Client: This site mixes acidic side chains with greasy patches, so a partner must bury hydrophobic surface without stranding charges. How does a 93-residue minibinder manage that on a RimJ/RimL family protein N-acetyltransferase from Bacteroidota?

The target is: MKLIPISNSLEENSSFLEAQDCPPIIDAMMDYYQKIGYNFPWVGYFAVDENKNPVGTGGFKGVPNNGKIEIAYHTFGMHEGKGIGTAICNELVSIAQNSDPSVLITARTLPVESSSCSILRKNGFTNLGVVIDPEDGEVFEWVIEKPIQP

The starting binder is: MKTLEDLLNESKIFIVITKDGEKIRMTSEELKEYIKKESKKEPKLFPSKSKDGKDAYGYFDILNKGSYYQLYAISKNEKGEYILTLQSEGRLY

Predicted starting complex, target first:
């Protein structure tokens, strides 16, 4: 499983336009890039399998701000239950740590127990309780501590 | 590209299939009200191909809250009624 950046250029995203779940995500991400800019590696990604089939998406909500960066990810419906969400989450954490080792990595989920909560726990996130997201209302806030580097 | 308004004007009845496989019959007016109530952004229809060769005419998303979406596959039954089948939902970035 690999993460491929979702480009700011429609031409560069063209190989994904034939995949069922990808066109709405490309549209949303390119709209988002118009608002906040394209700031690699703090961008959206498609997750692809070894045959280059899209199996999910994940990325960063903006750029590091106040020492924090929020991740989001989603496994496409036919690929749920195969550890893909766990793998996407792990890769996003890795990208963030490699790019800005000082950053605190956060995630948000709906405020109910779910497979999304289990994925975050498997990746070392701690549930901080309910917060108000300006876009999504009540959500669980999750955080992973940065490893202390010797 | 066909708009959501164009789609809603093409049929009086829409069949929505939930994640659990339940069928919900909606009139065009009921579906318009559902979308108006739930969507934070203008829903869009996207071209799509079924990978198993079944008819797929496009998708639209409904954003309940900012980054949350629902993606439906759109097909027609033998009576010409549109069937909206929930394919995926979740938070988008």
């Amino acid at each position: 499983m690999k993460l491929i950046p979702i480009s700011n250029s429609l031409e560069e995203n063209s190989s994904f336009l034939e995949a069922q779940d990808c066109p709405p995500i490309i549209d949303a991400m390119m709209d988002y890039y118009q608002k906040i800019g394209y700031n690699f590696p703090w961008v959206g990604y498609f997750a692809v399998d070894e045959n280059k089939n899209p199996v999910g998406t994940g990325g960063f909500k903006g750029v590091p701000n106040n020492g924090k960066i929020e991740i989001a990810y989603h496994t496409f419906g036919m690929h749920e239950g195969k550890g893909i969400g766990t793998a996407i989450c792990n890769e996003l954490v890795s990208i963030a740590q490699n790019s800005d080792p000082s950053v605190l990595i956060t995630a948000r989920t709906l405020p109910v127990e779910s497979s999304s909560c289990s994925i975050l726990r498997k990746n070392g996130f701690t549930n901080l309780g309910v917060v108000i997201d300006p876009e999504d209302g009540e959500v669980f806030e999750w955080v992973i501590e940065k490893p202390i580097q010797p | 590209m066909k708009t959501l308004e164009d789609l809603l004007n093409e049929s009086k009845i829409f069949i929505v299939i939930t994640k659990d496989g339940e069928k919900i019959r909606m009139t065009s007016e009921e579906l318009k009200e559902y979308i108006k109530k739930e969507s934070k952004k203008e829903p869009k229809l996207f071209p799509s191909k079924s990978k198993d060769g079944k008819d797929a005419y496009g998708y639209f998303d409904i954003l309940n809250k900012g980054s949350y979406y629902q993606l439906y596959a759109i097909s027609k039954n033998e009576k010409g009624e549109y069937i909206l089948t929930l394919q995926s939902e979740g938070r988008l970035y």

Consultant: Every structure and binding outcome here is computed, not measured. Each round is compared with the parent, the best design so far.

Client: Binder Ser88, on strand 5, hydrogen-bonds to target Asp21. Does p.Ser88Val make the binder less sticky?

Consultant: Yes, it is predicted to be less sticky, and no reliable pose emerges. Valine lacks a hydroxyl, so the lost hydrogen bond is a plausible cause.

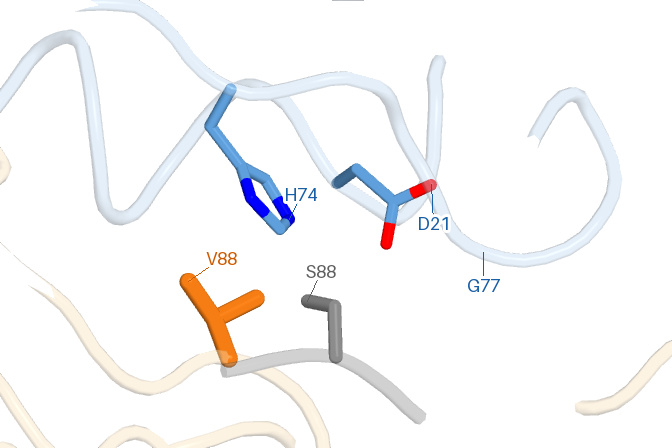
The p.Ser88Val swap near target Asp21, His74 and Gly77, with old side chains gray, new ones orange and target residues blue. Only one of the repeated predictions is pictured each time, with dashes for its possible hydrogen bonds; the text counts only contacts that most of the models share.

Client: In the binder, loop Lys41 has no lasting contact, loop Phe46 rests on target Pro23, Pro24 and Asp27, and Glu89 grazes target His74. Does p.Lys41Glu + p.Phe46Tyr + p.Glu89Asp weaken or strengthen the grip?

Consultant: It weakens the predicted grip, leaving the pose uncertain. Added negative charge may suit this acidic site poorly, but no swap is isolated.

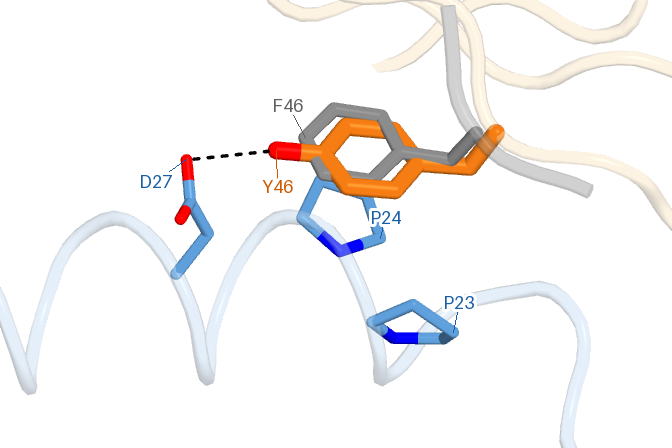
The p.Phe46Tyr swap beside target Pro23, Pro24 and Asp27.

Client: Does p.Phe46Glu alone, at that same helix contact, lose or gain affinity?

Consultant: It loses predicted affinity, again without a dependable pose. The target's prolines probably favor a nonpolar ring, and its Asp27 may repel glutamate.

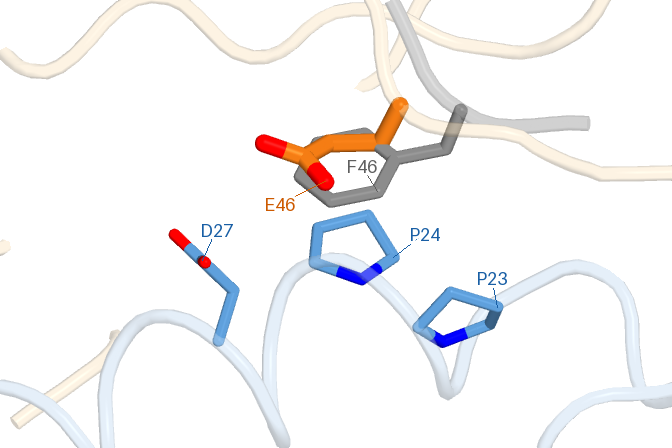
The p.Phe46Glu variant laid onto the earlier pose, by target Pro23, Pro24 and Asp27.

Client: Binder Lys19 pairs with target Glu80, Gln87 brushes target Gln20 and Gly77, and terminal Tyr93 leans on target Met29. Should I prioritize p.Lys19Leu + p.Gln87Leu + p.Tyr93His?

Consultant: No, predicted binding falls, and the placement is unclear. Removing a salt bridge or shrinking the terminal ring could each contribute.

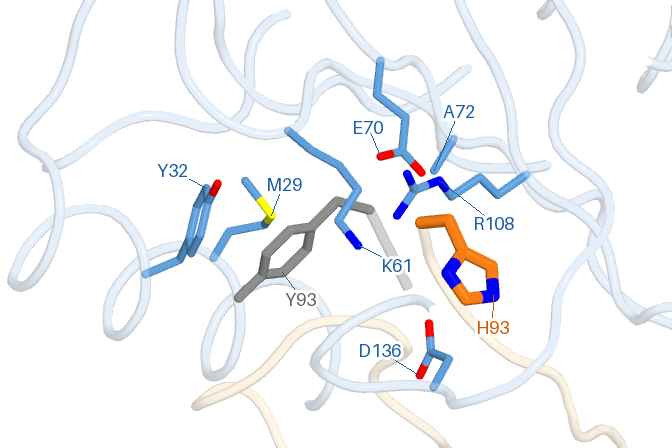
The p.Tyr93His swap laid onto the earlier pose, near target Met29, Tyr32 and Lys61.

Client: Binder Tyr59, on strand 3, lies against target Gln20 and hydrogen-bonds to it. Is p.Tyr59Gln less sticky?

Consultant: No, it is predicted to be stickier and becomes the parent. Gln59 meets target Pro24, while binder Tyr69 and Ser88 reach target Ile25 and Phe76, respectively. Some hydrogen bonds go, but the slimmer side chain may let the sheet settle better.

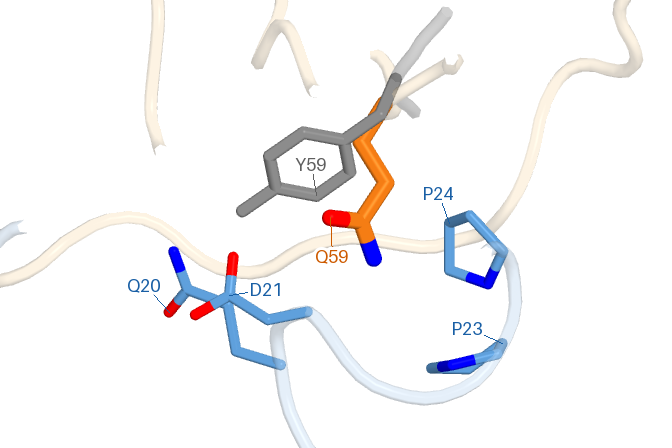
The p.Tyr59Gln swap among target Gln20, Asp21, Pro23 and Pro24.

Client: Binder Lys65, on the same strand, just reaches target Glu135. What does p.Lys65Arg do to the grip?

Consultant: It weakens it in the model. Arginine only skims target Glu135 and Asp136, and the new Ile25 and Phe76 contacts disappear, perhaps through a shift in seating.

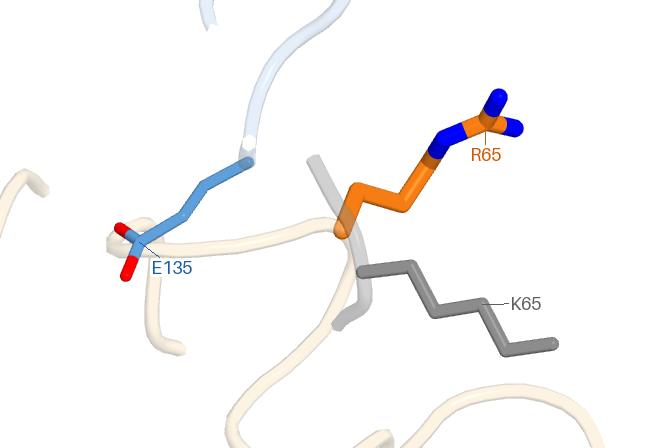
The p.Lys65Arg swap by target Glu135, with the old binder laid onto the new pose.

Client: Binder Phe60 has no regular partner, Gln87 makes a backbone hydrogen bond with target Gly77, and Tyr93 now touches target Met29, Tyr32 and Lys61. Does p.Phe60Met + p.Gln87Arg + p.Tyr93Pro lose or gain affinity?

Consultant: Neither; predicted affinity is about the same, so the parent stays. Arg87 forms a salt bridge with target Asp21, Pro93 trades target Tyr32 for Gly59, and Met60 finds no partner. Gains and losses may cancel.

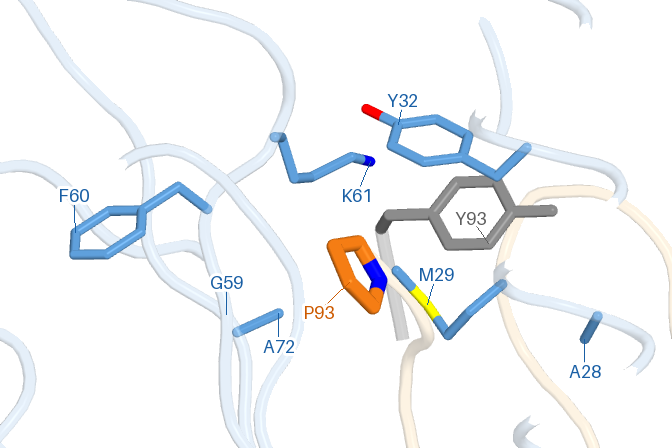
The p.Tyr93Pro swap near target Met29, Tyr32, Gly59 and Lys61.

Client: Binder loop residue Ser50 makes no steady contact. Should I prioritize p.Ser50Val + p.Gln87Arg + p.Tyr93Pro?

Consultant: There is no particular reason to; predicted binding hardly moves, and the parent stands. Val50 grazes target Gln20 and Arg87 again pairs with target Asp21, possibly offsetting a cost from proline.

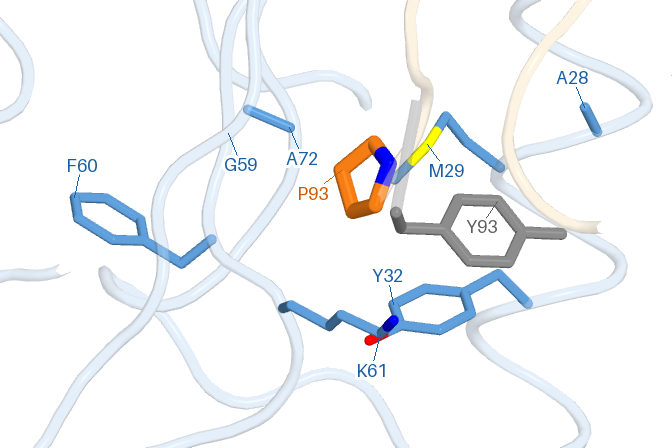
The p.Tyr93Pro swap amid target Met29, Tyr32, Gly59, Phe60 and Lys61.

Client: Binder Lys41 now pairs with target Asp27, Asp61 sits against target Pro24, and Gln87 still bonds to target Gly77. Is p.Lys41Arg + p.Asp61Val + p.Gln87Asn less sticky?

Consultant: No, it is modelled as stickier, and all three swaps carry forward. Arg41 keeps the salt bridge and adds target Ala28, Val61 stays on Pro24, and Asn87 makes only glancing contacts. Replacing an acid beside proline with a nonpolar group may help, though the credit can't be divided.

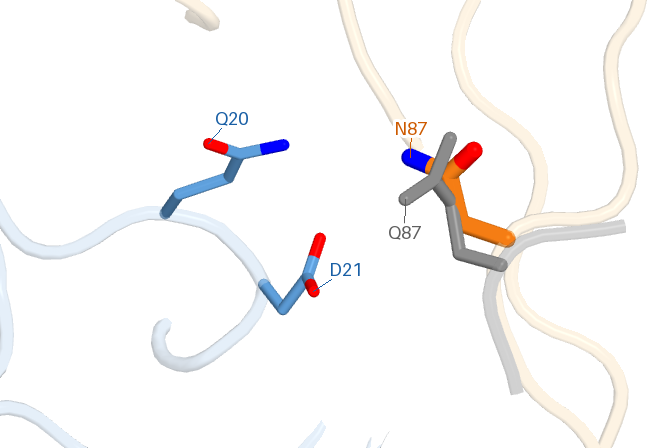
The p.Gln87Asn swap beside target Gln20 and Asp21.

Client: In this parent, binder Tyr93 rests on target Met29 and Tyr32. Does p.Tyr93Pro alone weaken or strengthen the grip?

Consultant: It weakens the predicted grip greatly. Proline keeps target Met29 and reaches Gly58 and Gly59, but loses Tyr32. The aromatic ring probably matters, and the earlier parent or companion swaps may have masked its loss.

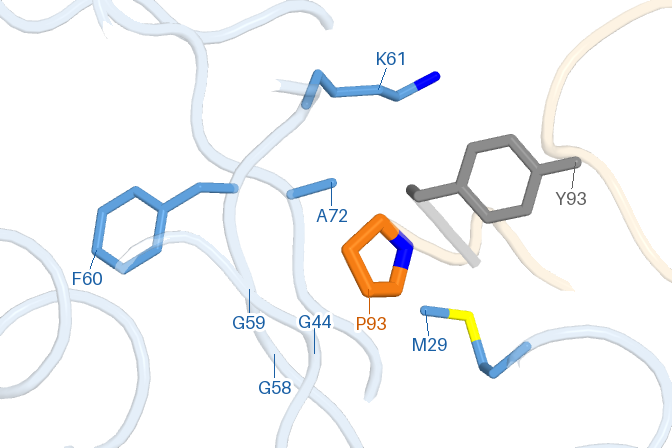
The p.Tyr93Pro swap near target Met29, Gly58 and Gly59.

Client: Binder Phe60 brushes target Pro24, Glu89's backbone bonds to target His74, and Arg91, on strand 5, bridges target Glu70 and Asp136 despite the like charge of target Lys61. Does p.Phe60Tyr + p.Glu89Asn + p.Arg91Asn lose or gain affinity?

Consultant: It loses computed affinity. Tyr60 hydrogen-bonds to target Gln20 and Asn89 keeps the backbone bond, but short, neutral Asn91 forfeits the salt bridges. That is a likely cause, though some packing on Pro24 also goes.

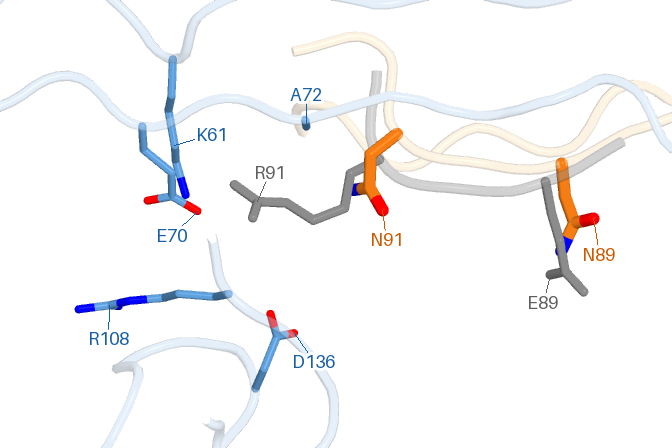
The p.Arg91Asn and p.Glu89Asn swaps near target Lys61, Glu70, Arg108 and Asp136.

Client: Binder Gln59 touches target Pro24 and hydrogen-bonds to the backbone of target Asp21. Should I prioritize p.Gln59Glu?

Consultant: No, expected binding falls. Both contacts vanish, and Glu59 sits near the like charge of Asp21. The shape is almost unchanged, which points to repulsion and the lost hydrogen-bond donor.

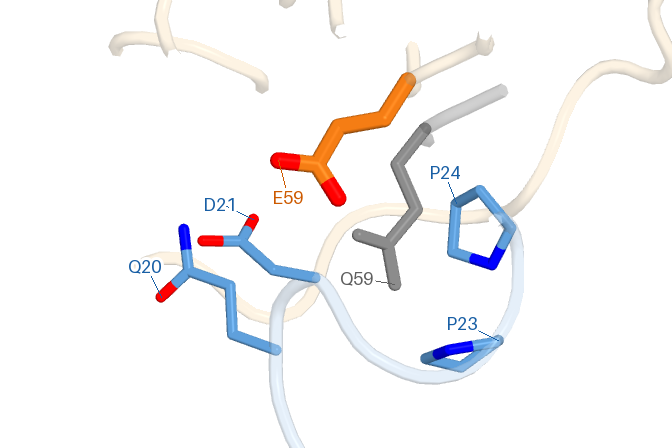
The p.Gln59Glu swap among target Gln20, Asp21, Pro23 and Pro24.

Client: Binder Phe60 and Lys65 skim target Pro24 and Glu135, respectively, while Arg91 holds its acids. Is p.Phe60Pro + p.Lys65Glu + p.Arg91Gly less sticky?

Consultant: Yes, far less sticky by prediction, with no trustworthy pose. Proline and glycine tend to destabilize strands, and the charge changes ill suit an acidic patch. Any of these could be responsible.

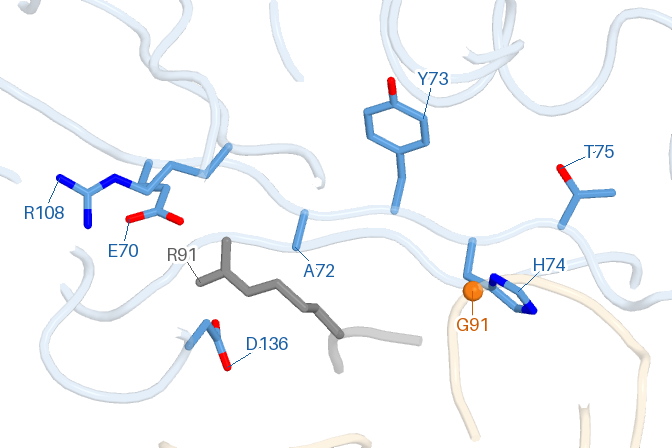
The p.Arg91Gly swap laid onto the earlier pose, near target Glu70, Arg108 and Asp136.

Client: Back at binder Tyr93, against target Met29 and Tyr32, how does p.Tyr93Asn affect the grip?

Consultant: It weakens the modelled grip. Asparagine keeps Tyr32 and hydrogen-bonds to it and to the backbone of target Trp42 and Phe60, but leaves Met29, while binder Arg91 loses target Glu70. Polar bonds apparently don't replace the ring's bulk.

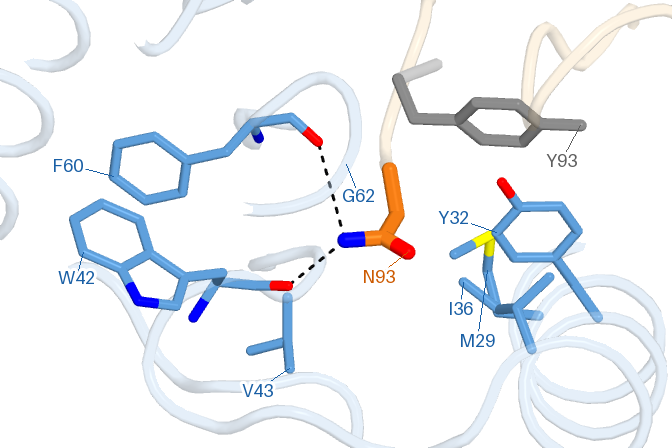
The p.Tyr93Asn swap near target Met29, Tyr32, Trp42 and Phe60.

Client: Binder Tyr69, on strand 4, lies against target His74. Does p.Tyr69Phe lose or gain affinity?

Consultant: It gains predicted affinity and becomes the parent. The ring stays on His74, while binder Ser88 gains contact with that histidine and a hydrogen bond to target Gly77's backbone. The hydroxyl had no bonding partner on the target in the previous parent, so dropping it may ease burial.

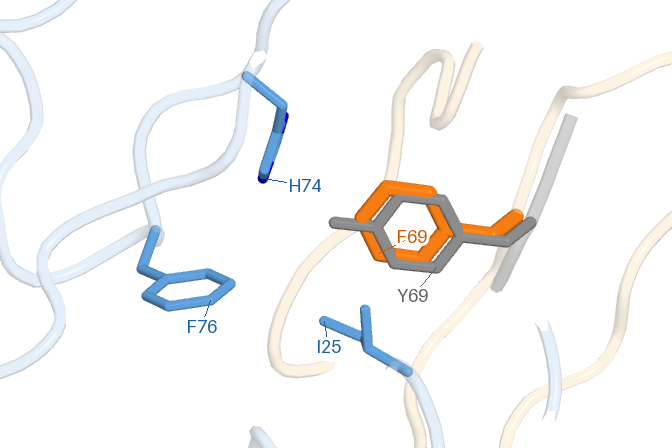
The p.Tyr69Phe swap beside target Ile25, His74 and Phe76.

Client: Binder Asn64 and Tyr68 lack lasting contacts, and Tyr93 still meets target Met29 and Tyr32. Should I prioritize p.Asn64Gln + p.Tyr68Phe + p.Tyr93Pro?

Consultant: No, predicted binding falls sharply. Gln64 stays unengaged, Phe68 reaches target Thr109, Leu110 and Asp136, and Pro93 keeps both partners. Those contacts don't explain the drop, but proline's showing alone makes it the suspect.

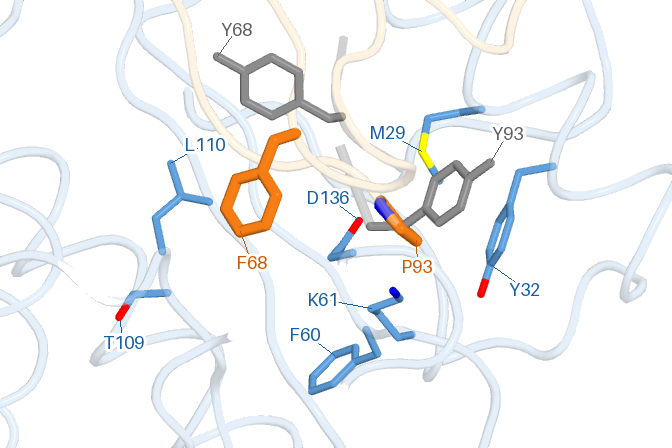
The p.Tyr93Pro and p.Tyr68Phe swaps near target Met29, Tyr32, Leu110 and Asp136.

Client: Binder Ser50 is unengaged, Phe60 grazes target Pro24, and Asn87 brushes target Gln20, Asp21 and Gly77. Is p.Ser50Val + p.Phe60Met + p.Asn87Arg less sticky?

Consultant: No, it is predicted to be stickier, and it is kept. Arg87 pairs with target Asp21, Met60 lies across Asp21 and Pro24, and Val50 skims Gln20. Binder Ile62 takes over Pro24 from Gln59 and Val61, and Lys49 pairs with target Glu18. Better charge matching and repacking probably contribute, but no swap is isolated.

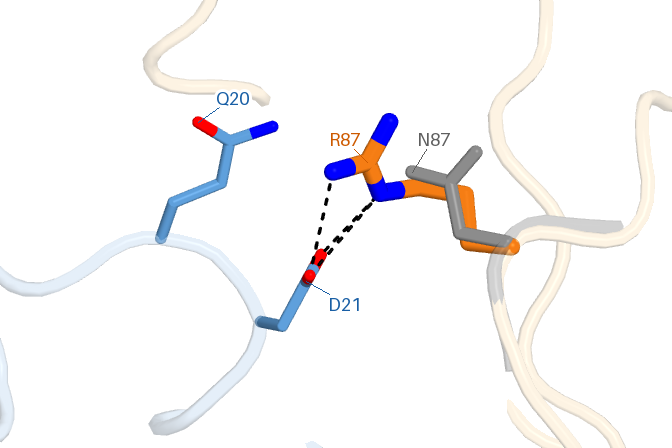
The p.Asn87Arg swap beside target Gln20 and Asp21.

Client: Which design is best overall?

Consultant: That last one, with far better predicted binding than the start and a confidently modelled interface. It carries p.Lys41Arg + p.Ser50Val + p.Tyr59Gln + p.Phe60Met + p.Asp61Val + p.Tyr69Phe + p.Gln87Arg.

Its sequence is: MKTLEDLLNESKIFIVITKDGEKIRMTSEELKEYIKKESKREPKLFPSKVKDGKDAYGQMVILNKGSYFQLYAISKNEKGEYILTLRSEGRLY

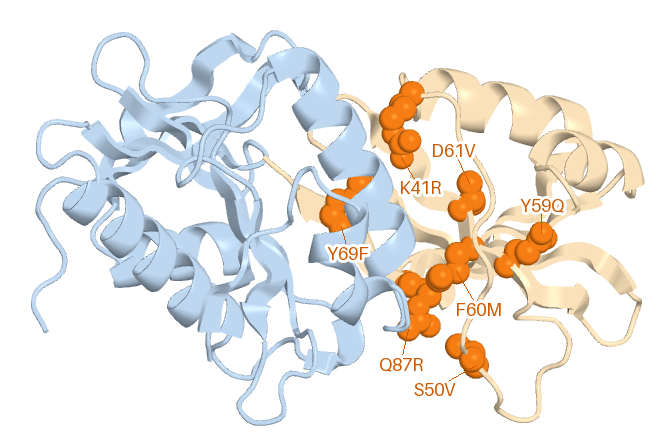
The whole final complex, with the target pale blue, the binder pale orange and side chains that differ from the start as orange spheres.

Client: So what does this target want?

Consultant: The predictions favor positive side chains facing its acids: binder Arg41 and Lys44 at Asp27, Arg87 at Asp21, Arg91 at Glu70 and Asp136, Lys19 at Glu80 and Lys49 at Glu18. They favor nonpolar cover for the target's Pro23 to Met29 stretch, from binder Phe46, Met60, Ile62, Leu71 and Leu92, along with Phe69 on target His74 and Tyr93 by target Tyr32. Several of these roles rest on modelled contacts alone.

On the binder, they also favor keeping Ser88, Lys65 and a neutral glutamine at 59, while avoiding acids at 46 and 59, smaller residues at 93 and, more tentatively, loss of the charge at 91.